Editing an antibody Fv against a Rha family transcriptional regulator

The target is a Rha family transcriptional regulator from Oxalobacteraceae.

Target sequence: MSKHLVEPGKVIELLGGNAKTAALCEVTPGAVSQWLHNGIPRTQLKYLRAVRPDVFGEAPAKRKRQRTPAPPP

Starting Fv, numbered sequentially along each chain: VH: QITLKESGPTLVKPTQTLTLTCTVSGFSVTERFVHWIRQPPGKALEWLGVIKLLDFKLYNAAFMSRLTITKDNSKNQVVLTMNNMDPVDTATYYCARKDGDTGFFYYWGQGTLVTVSS VL: DIQMTQSPSSLSASVGDRVTITCKASQDIYKDLAWYQQKPGKAPKLLIYDASSRATGVPDRFSGSGYGTDFTFTISSLQPEDIATYFCQQNYDDEHTFGQGTKLEIK

Backbone model:
């Protein structure tokens, strides 16, 4: 299978660091740090790919008469 | 001050659809995510689901076939809809929000008891 | 999903006693665990987060410890107002699960 996945550290960096990633995902910065060892949970990846496709090298999802909302701070 | 309050019918007949509304104050439903959690009498809490950014929805697998969570940004409300109610769905229903510093459910509504009975 | 198993299911103790409740996760959840207090007819109240940190305004007699799969909640000196049900919750993944609770009564 293709292995073009971004490493957890790269994903977190592109999201703006532990604190911003934690806020976006509703977890603590400590939980985000643990993802470096265990990987990003699959439910979080599904969410992150939907709201920040740019981080994963994906085009924003098309929406009728809507732009992709800005991610939360 | 952050508050959440559940409202809706307290008695539902089997097979009917439950609709509950969580009205929040002190934050916007566009900025923070409201979760639905229920507690059958004398039993453990059960997480039901959440609506996040871009209306991204995550549901407990056991309920996902009958569960819909939507939001109304203009009224600052989050709505739970659960189809085909059964007496085993009798529970207190809570809406809750996580605290940004802890990442755990610090903010809870008072809860509303929904009884499913003929 | 991640199962949270609590023990004991009920406990009776005297004012001033040290009370200990345990919670076991079905997989490693690191320290992503909270303890809640719930009094009859009320919403849960967060007491402990990240296994051992007290939430704002929670008295010092409440403490937690643990890492991985085995977690402990302690009330160092039981007070009359501590009559409640206590339960744990994992926050490791988004499909949050809760322990079934420990009902605490005062003798």
């Amino acid at each position: 299978m293709s292995k073009h996945l971004v490493e957890p550290g790269k994903v977190i960096e592109l999201l703006g660091g532990n604190a911003k990633t934690a806020a976006l995902c509703e977890v603590t910065p400590g939980a985000v740090s643990q993802w470096l060892h265990n990987g990003i949970p699959r439910t979080q990846l599904k969410y992150l790919r939907a709201v920040r496709p740019d981080v994963f090298g994906e085009a924003p999802a098309k929406r009728k008469r809507q732009r992709t909302p800005a991610p939360p701070p | 001050q952050i508050t959440l309050k559940e409202s809706g019918p307290t008695l539902v007949k089997p097979t009917q659809t439950l609709t509950l509304t969580c009205t929040v104050s002190g934050f916007s439903v566009t900025e923070r995510f409201v979760h639905w959690i229920r507690q059958p009498p004398g039993k453990a809490l059960e997480w039901l689901g959440v609506i996040k950014l871009l209306d991204f929805k995550l549901y407990n697998a056991a309920f996902m076939s009958r569960l819909t969570i939507t939001k109304d940004n203009s009224k600052n409300q989050v709505v739970l809809t659960m189809n085909n109610m059964d007496p085993v769905d009798t529970a207190t229903y809570y809406c809750a929000r996580k605290d940004g510093d802890t990442g755990f459910f610090y903010y809870w509504g008072q809860g509303t008891l929904v009884t499913v009975s003929s | 999903d991640i199962q949270m198993t609590q023990s004991p299911s009920s406990l009776s103790a005297s004012v001033g006693d040290r009370v200990t409740i345990t919670c076991k996760a079905s997989q490693d959840i690191y320290k992503d665990l909270a303890w809640y207090q719930q009094k009859p007819g009320k919403a849960p109240k967060l007491l402990i987060y990240d296994a051992s940190s007290r939430a704002t305004g929670v008295p010092d007699r409440f403490s937690g410890s643990g890492y991985g799969t085995d977690f402990t909640f302690t009330i160092s000196s039981l007070q009359p107002e501590d009559i409640a049900t206590y339960f744990c919750q994992q926050n490791y993944d988004d499909e949050h699960t809760f322990g079934q609770g420990t009902k605490l009564e005062i003798k």

All structures and binding effects described here are computed predictions, and none has been measured.

The first design, VH Leu53Phe/Phe56Met, has weaker predicted binding than the starting Fv, which remains the baseline. Both edits lie in CDR-H2, where one adds an aromatic ring and the other trades a ring for a flexible chain. Neither Fv can be placed reliably on the target, so contacts cannot explain the loss.

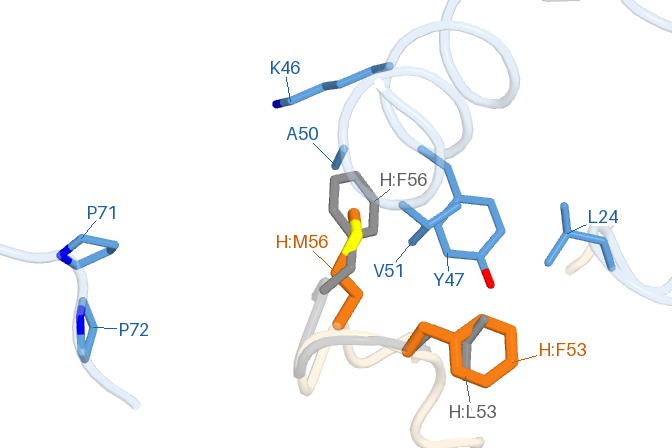
VH Leu53Phe/Phe56Met near target Leu24, Lys46, Tyr47, Ala50 and Val51, with old side chains gray, new ones orange and target residues blue. Here and below, any dashes link polar atoms that lie close in one sampled model; the text goes by what most predictions agree on, which may be fewer bonds.

With VL Asp94Tyr, predicted binding is essentially unchanged. The edit replaces a small acidic side chain in CDR-L3 with a large, neutral aromatic one. How the Fv sits on the target is still uncertain, and the edit is not kept.

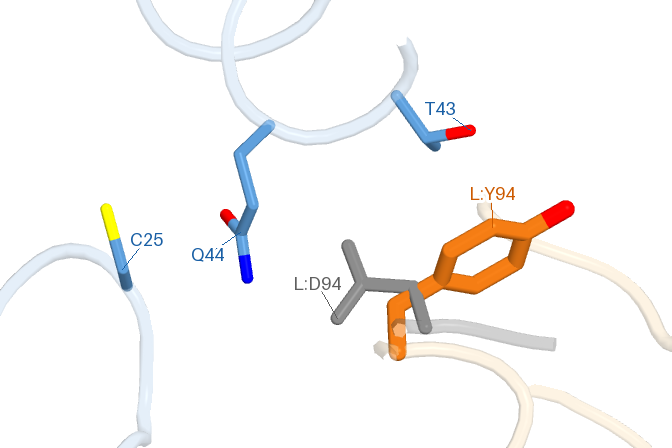
VL Asp94Tyr with target Cys25, Thr43 and Gln44.

VL Tyr30His/Asp94Tyr is predicted to be harmless, though no improvement. In CDR-L1, His30 lies against target Asn38 and hydrogen bonds to it, while VL Tyr94 rests on target Thr43. The baseline has no dependable contacts for comparison, and it stays. Plausible contacts do not by themselves make a better design.

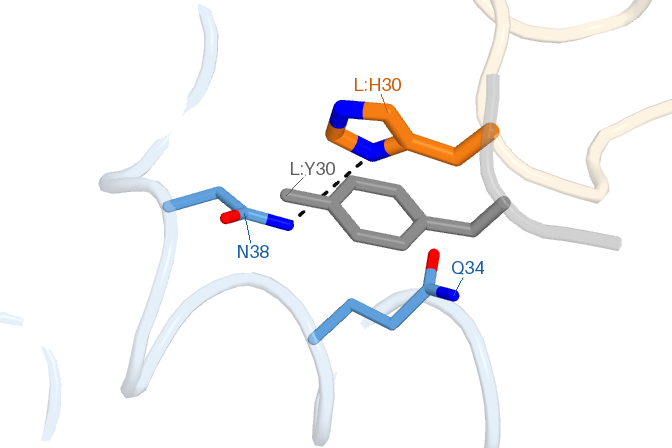
VL Tyr30His with target Gln34 and Asn38.

VH Leu54Pro is predicted to impair binding and is dropped. Proline restricts the backbone and removes its amide hydrogen, which might disturb CDR-H2. That is only an inference, since neither version has a well-defined position on the target.

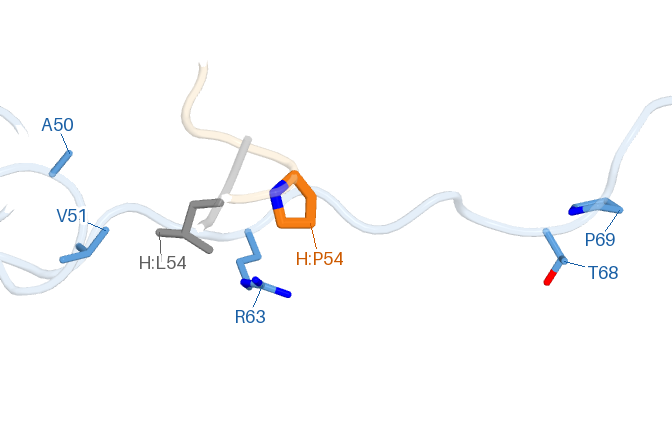
VH Leu54Pro with target Ala50, Val51, Arg63, Thr68 and Pro69.

The modelled interaction gets weaker with VH Phe33Arg/Lys52Leu. The pair puts a positive charge in place of a CDR-H1 ring and removes a positive charge from CDR-H2. No trustworthy complex shows which change matters, and the starting Fv remains the baseline.

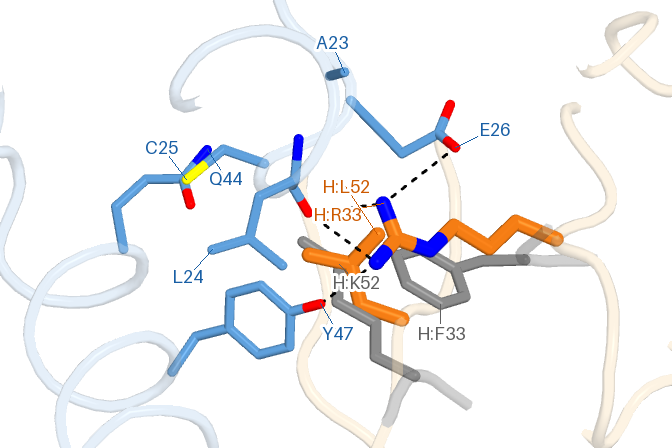
VH Phe33Arg/Lys52Leu with target Leu24, Cys25, Glu26 and Tyr47.

VL Asp50Thr/Asp94Tyr leaves predicted binding about where it was. Thr50, in CDR-L2, only grazes target Thr28, and VL Tyr94 again lies on target Thr43. Tyrosine here has brought no gain either alone or in combination, and neither edit is carried forward.

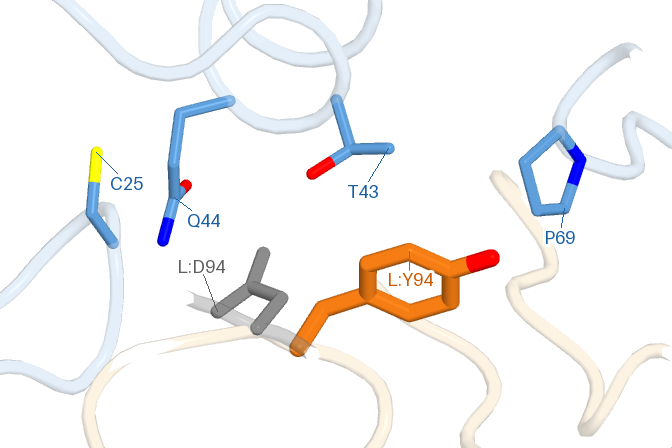
VL Asp94Tyr with target Cys25, Thr43, Gln44 and Pro69.

For VH Phe56Trp/VL Asp32Glu, predicted binding is stronger. The Fv now has a defined placement, with the broad indole of VH Trp56 against target Lys46, Tyr47 and Ala50, which lie along a helix, and against target Arg67. In CDR-L1, Glu32 touches and hydrogen bonds to target Thr28, a loop residue. Glutamate is one methylene longer than aspartate, which may bring its carboxylate within reach. Neither edit can be credited separately, and both enter the new baseline.

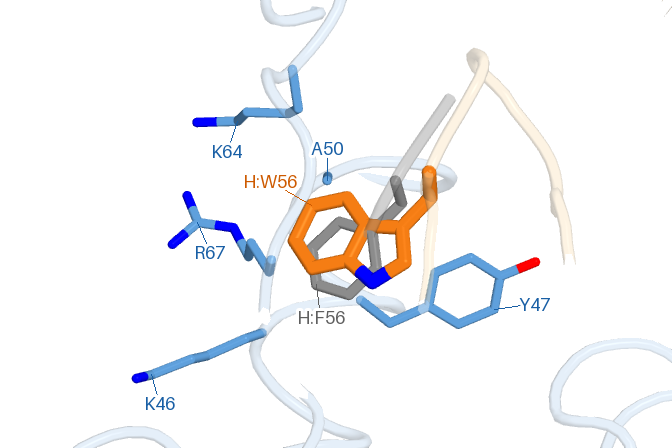
VH Phe56Trp with target Lys46, Tyr47, Ala50, Lys64 and Arg67.

VH Phe104Asn makes little difference to predicted binding. The phenylalanine, in CDR-H3, rests on target Thr28, whereas the smaller, polar asparagine hardly reaches it. VL Glu32 also loses its packing against that threonine. This packing therefore seems dispensable, but with no gain the baseline keeps VH Phe104.

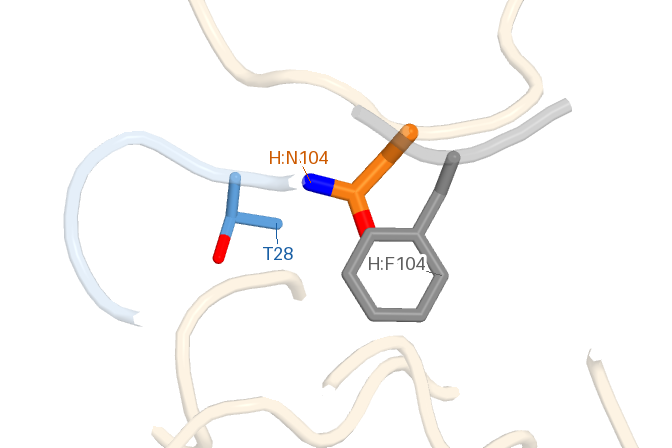
VH Phe104Asn with target Thr28.

Predicted binding is reduced by VH Lys98His. In the baseline, this CDR-H3 lysine lies along target Glu26 and hydrogen bonds to its backbone. With histidine, the Fv's placement becomes uncertain. Histidine is shorter and mostly neutral, so it probably cannot stand in for a long, positively charged donor beside an acidic residue. The lysine stays.

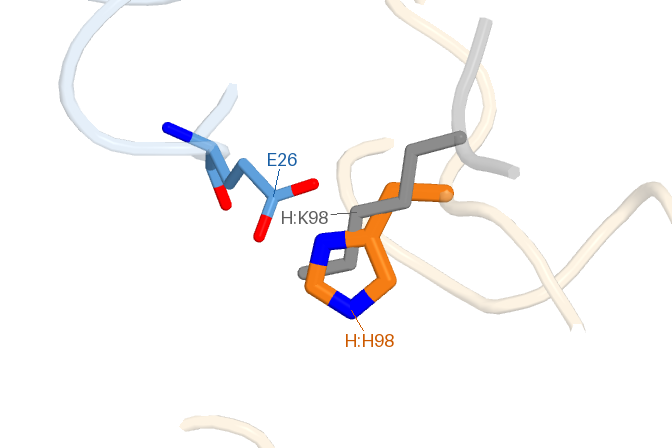
VH Lys98His with target Glu26.

Under VL Tyr30Phe, the modelled interaction is about as strong as before. The tyrosine only brushes target Gln34, and phenylalanine, which lacks the hydroxyl, makes no consistent contact. There appears to be little to lose at this position in the current baseline, which is retained.

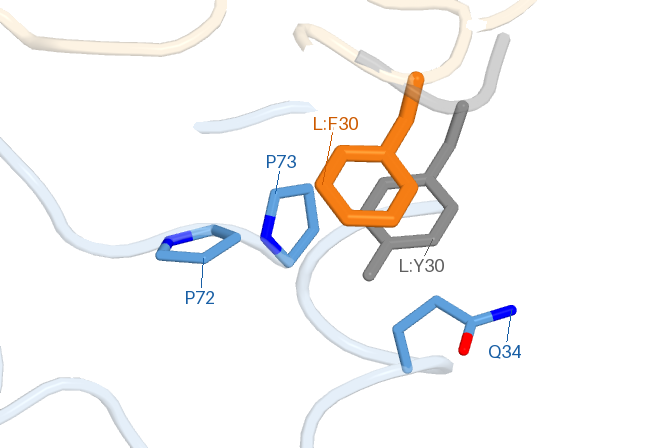
VL Tyr30Phe with target Gln34, Pro72 and Pro73.

VH Lys98Tyr is predicted to be harmful and is not kept. The lysine's packing and hydrogen bond at target Glu26 give way to a poorly defined complex. Tyrosine can donate a hydrogen bond but is bulky, stiff and uncharged. Together with the histidine result, this suggests that the site favors lysine's flexible reach, its charge, or both.

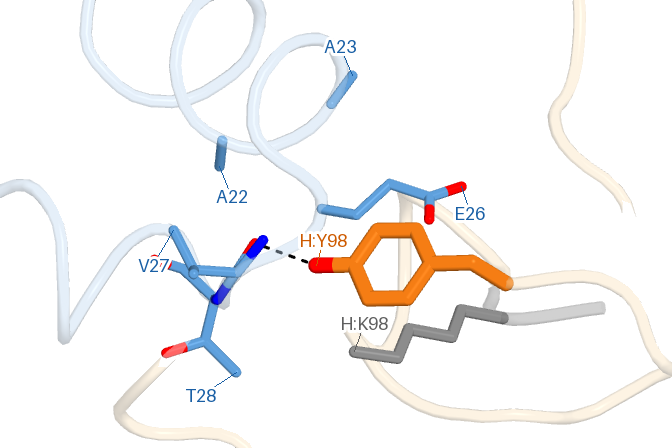
VH Lys98Tyr with target Ala22, Ala23, Glu26, Val27 and Thr28.

Predicted binding is weaker with VH Leu53Trp/Tyr59Asn, both in CDR-H2. In the baseline, VH Leu53 nestles among target Leu24, Tyr47 and Val51, while VH Tyr59 only skims target Arg67 and Pro69. The edited Fv has no reliable placement and is set aside. Tryptophan may be too large for this hydrophobic patch, and the earlier design with VH Phe53 also lost ground, but each ring came with a second edit.

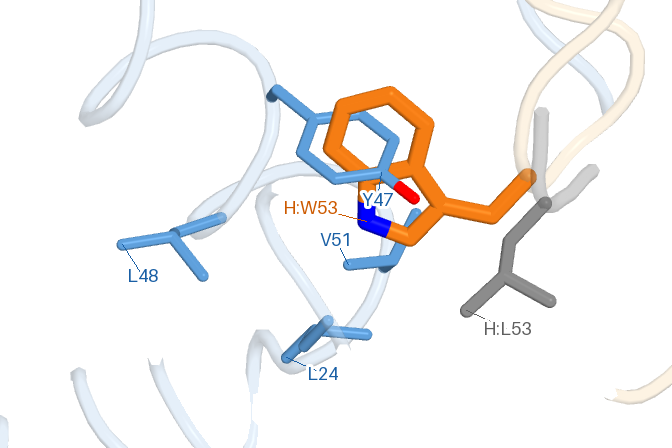
VH Leu53Trp laid onto the earlier design's pose, with target Leu24, Tyr47, Leu48 and Val51.

With VH Phe33Ile/VL Glu95Asp, the modelled interaction gets much weaker, so the baseline stands. VH Phe33 presses against target Glu26, whereas VL Glu95, in CDR-L3, has no lasting target contact. After the edits, the arrangement of the complex is unclear. Replacing a flat ring with a branched side chain is the likelier cause, although an indirect effect from VL cannot be excluded.

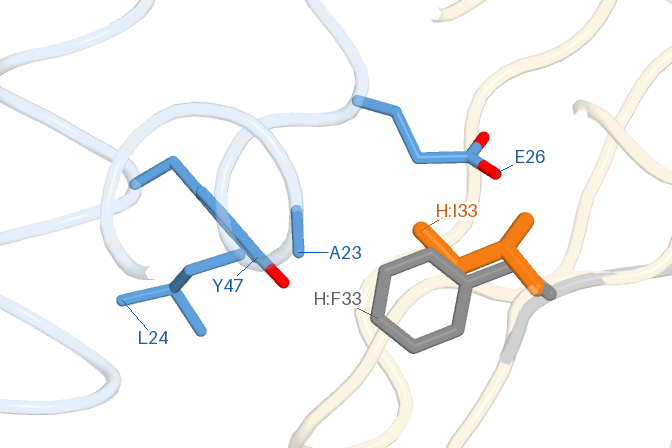
VH Phe33Ile laid onto the earlier design's pose, with target Ala23, Leu24, Glu26 and Tyr47.

VH Arg32Ile/Asp55Tyr is predicted to impair binding severely and is discarded. Arg32, in CDR-H1, has no consistent target contact, and Asp55, in CDR-H2, only just reaches target Lys64, yet the edited Fv can no longer be placed with confidence. The contacts do not explain so large a loss. These charged residues may help shape their loops.

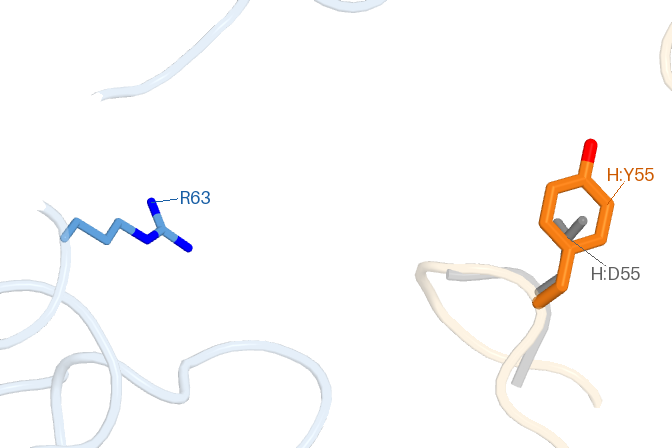
VH Asp55Tyr with target Arg63.

VH Gly103Met makes predicted binding much stronger. Glycine, having no side chain, offers only a glancing contact from CDR-H3 to target Val27. Methionine spreads across target Ala23, Glu26, Val27 and Thr28, where a helix runs into a loop. Its long, flexible, nonpolar side chain probably fills space that glycine leaves empty. Because the edit comes alone, the gain belongs to it, and it joins the baseline.

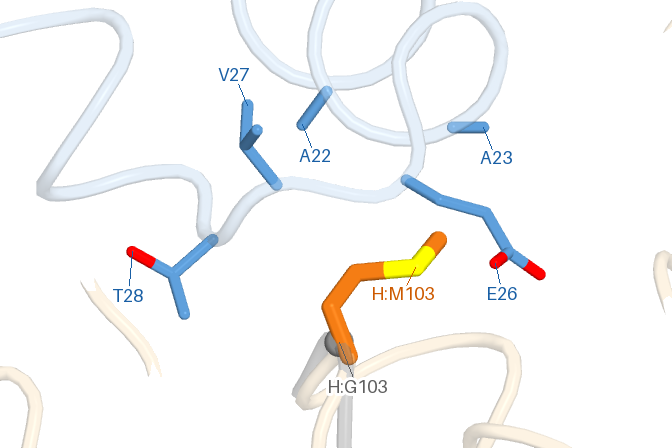
VH Gly103Met with target Ala22, Ala23, Glu26, Val27 and Thr28.

Predicted binding is greatly reduced with VH Trp56Ile/VL Tyr30Leu. VH Trp56 covers target Lys46, Tyr47 and Ala50, but isoleucine reaches only Tyr47. In this baseline, VL Tyr30 lies on target Gln34 and hydrogen bonds to target Asn38; leucine keeps the packing and loses the bond. A new hydrogen bond from the VH Leu53 backbone to target Tyr47 does not compensate. Either lost aromatic residue could account for the drop, and neither edit is kept.

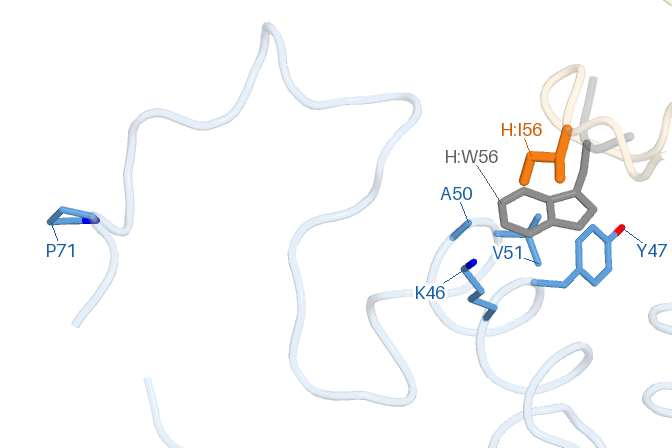
VH Trp56Ile with target Lys46, Tyr47, Ala50, Val51 and Pro71.

VH Thr102Asn is predicted to be about neutral. This CDR-H3 threonine lightly touches target Thr28 and Pro29, and asparagine keeps only the faint contact with Thr28. Exchanging small polar residues at the fringe of the interface seems to matter little, and the baseline is unchanged.

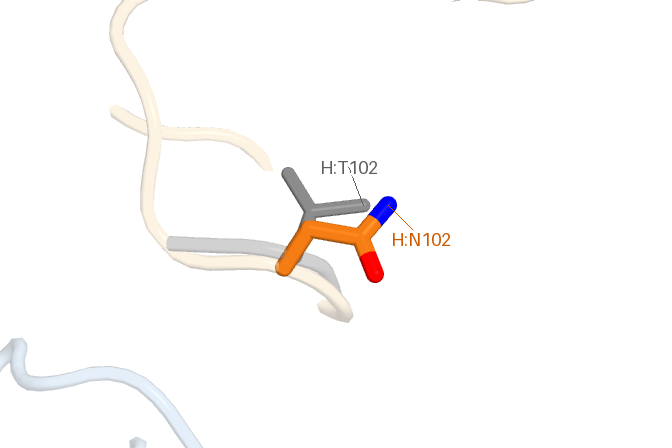
VH Thr102Asn, with no target residue close enough to be drawn.

With VH Leu54Val/Trp56Phe, predicted binding is improved, and both edits are kept. VH Val54 contacts target Ala50 as well as Val51, where leucine met only Val51. VH Phe56, the starting residue restored, gives up target Ala50 but stays on Lys46 and Tyr47. Elsewhere, VH Phe33 gains packing against target Cys25 and Tyr47 and a backbone hydrogen bond to target Glu26. In exchange, VH His35 loses its hydrogen bond to target Glu26, VH Lys52 loses one to the backbone of target Cys25, and VH Lys98 stops packing against target Glu26. The smaller side chains may let VH settle into a better fit, although their separate contributions are unknown.

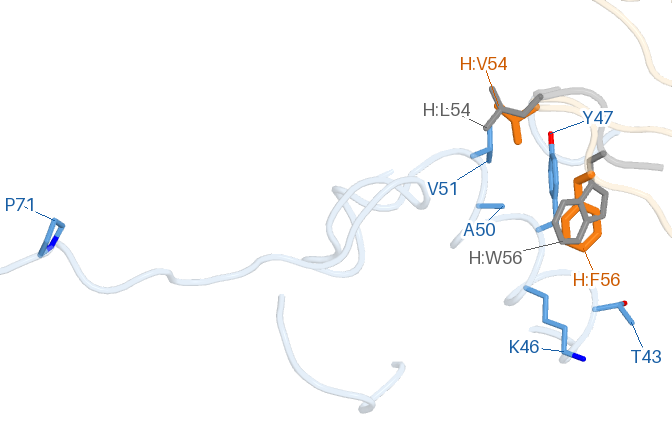
VH Leu54Val/Trp56Phe with target Thr43, Lys46, Tyr47, Ala50 and Val51.

This design is the best overall, with a confidently modelled interface and much stronger predicted binding than the start. Its net edits are VH Leu54Val/Gly103Met and VL Asp32Glu.

Final Fv: VH: QITLKESGPTLVKPTQTLTLTCTVSGFSVTERFVHWIRQPPGKALEWLGVIKLVDFKLYNAAFMSRLTITKDNSKNQVVLTMNNMDPVDTATYYCARKDGDTMFFYYWGQGTLVTVSS VL: DIQMTQSPSSLSASVGDRVTITCKASQDIYKELAWYQQKPGKAPKLLIYDASSRATGVPDRFSGSGYGTDFTFTISSLQPEDIATYFCQQNYDDEHTFGQGTKLEIK

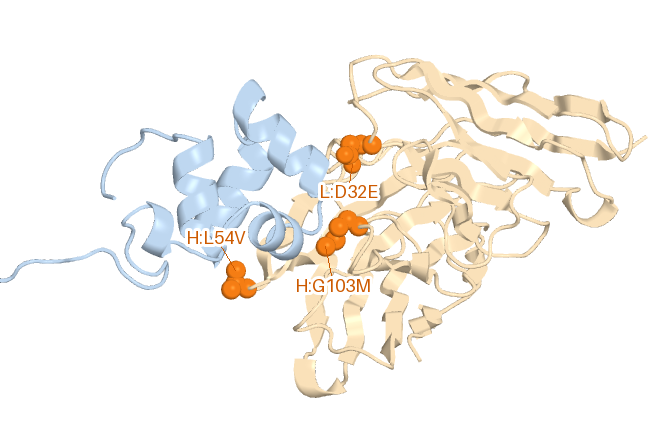
The whole final complex, with the target pale blue, the binder pale orange and the side chains that differ from the start as orange spheres.

The predictions favor a binder that closely covers the target from Ala23 to Thr28. The clearest preference is at VH 103, for a long nonpolar methionine over glycine. VH 98 favors lysine, hydrogen bonded to the backbone of target Glu26, over histidine or tyrosine. Phenylalanine at VH 33, against target Glu26, and glutamate at VL 32, bonded to target Thr28, also appear suitable, though that evidence comes from paired edits.

On the target helix bearing Lys46, Tyr47, Ala50 and Val51, the predictions favor moderately sized aliphatic residues at VH 53 and 54 and an aromatic ring at VH 56, where phenylalanine suffices alongside VH Val54. VL Tyr30 adds a ring against target Gln34 and a hydrogen bond to target Asn38. Further modelled contacts join VH Lys52 to target Tyr47, VH Leu58 to target Thr43, VL Tyr92 to target Ala31 and Gln34, and VL Asp94 to target Gln44.

The predictions disfavor proline at VH 54. With the caution that paired edits require, they also disfavor large rings at VH 53, loss of the rings at VH 33 and 56, and replacement of the charged VH Arg32 and Asp55 together, however peripheral those two look. The edits tried at VH 102, VH 104, VL 50 and VL 94 are tolerated but offer no predicted gain.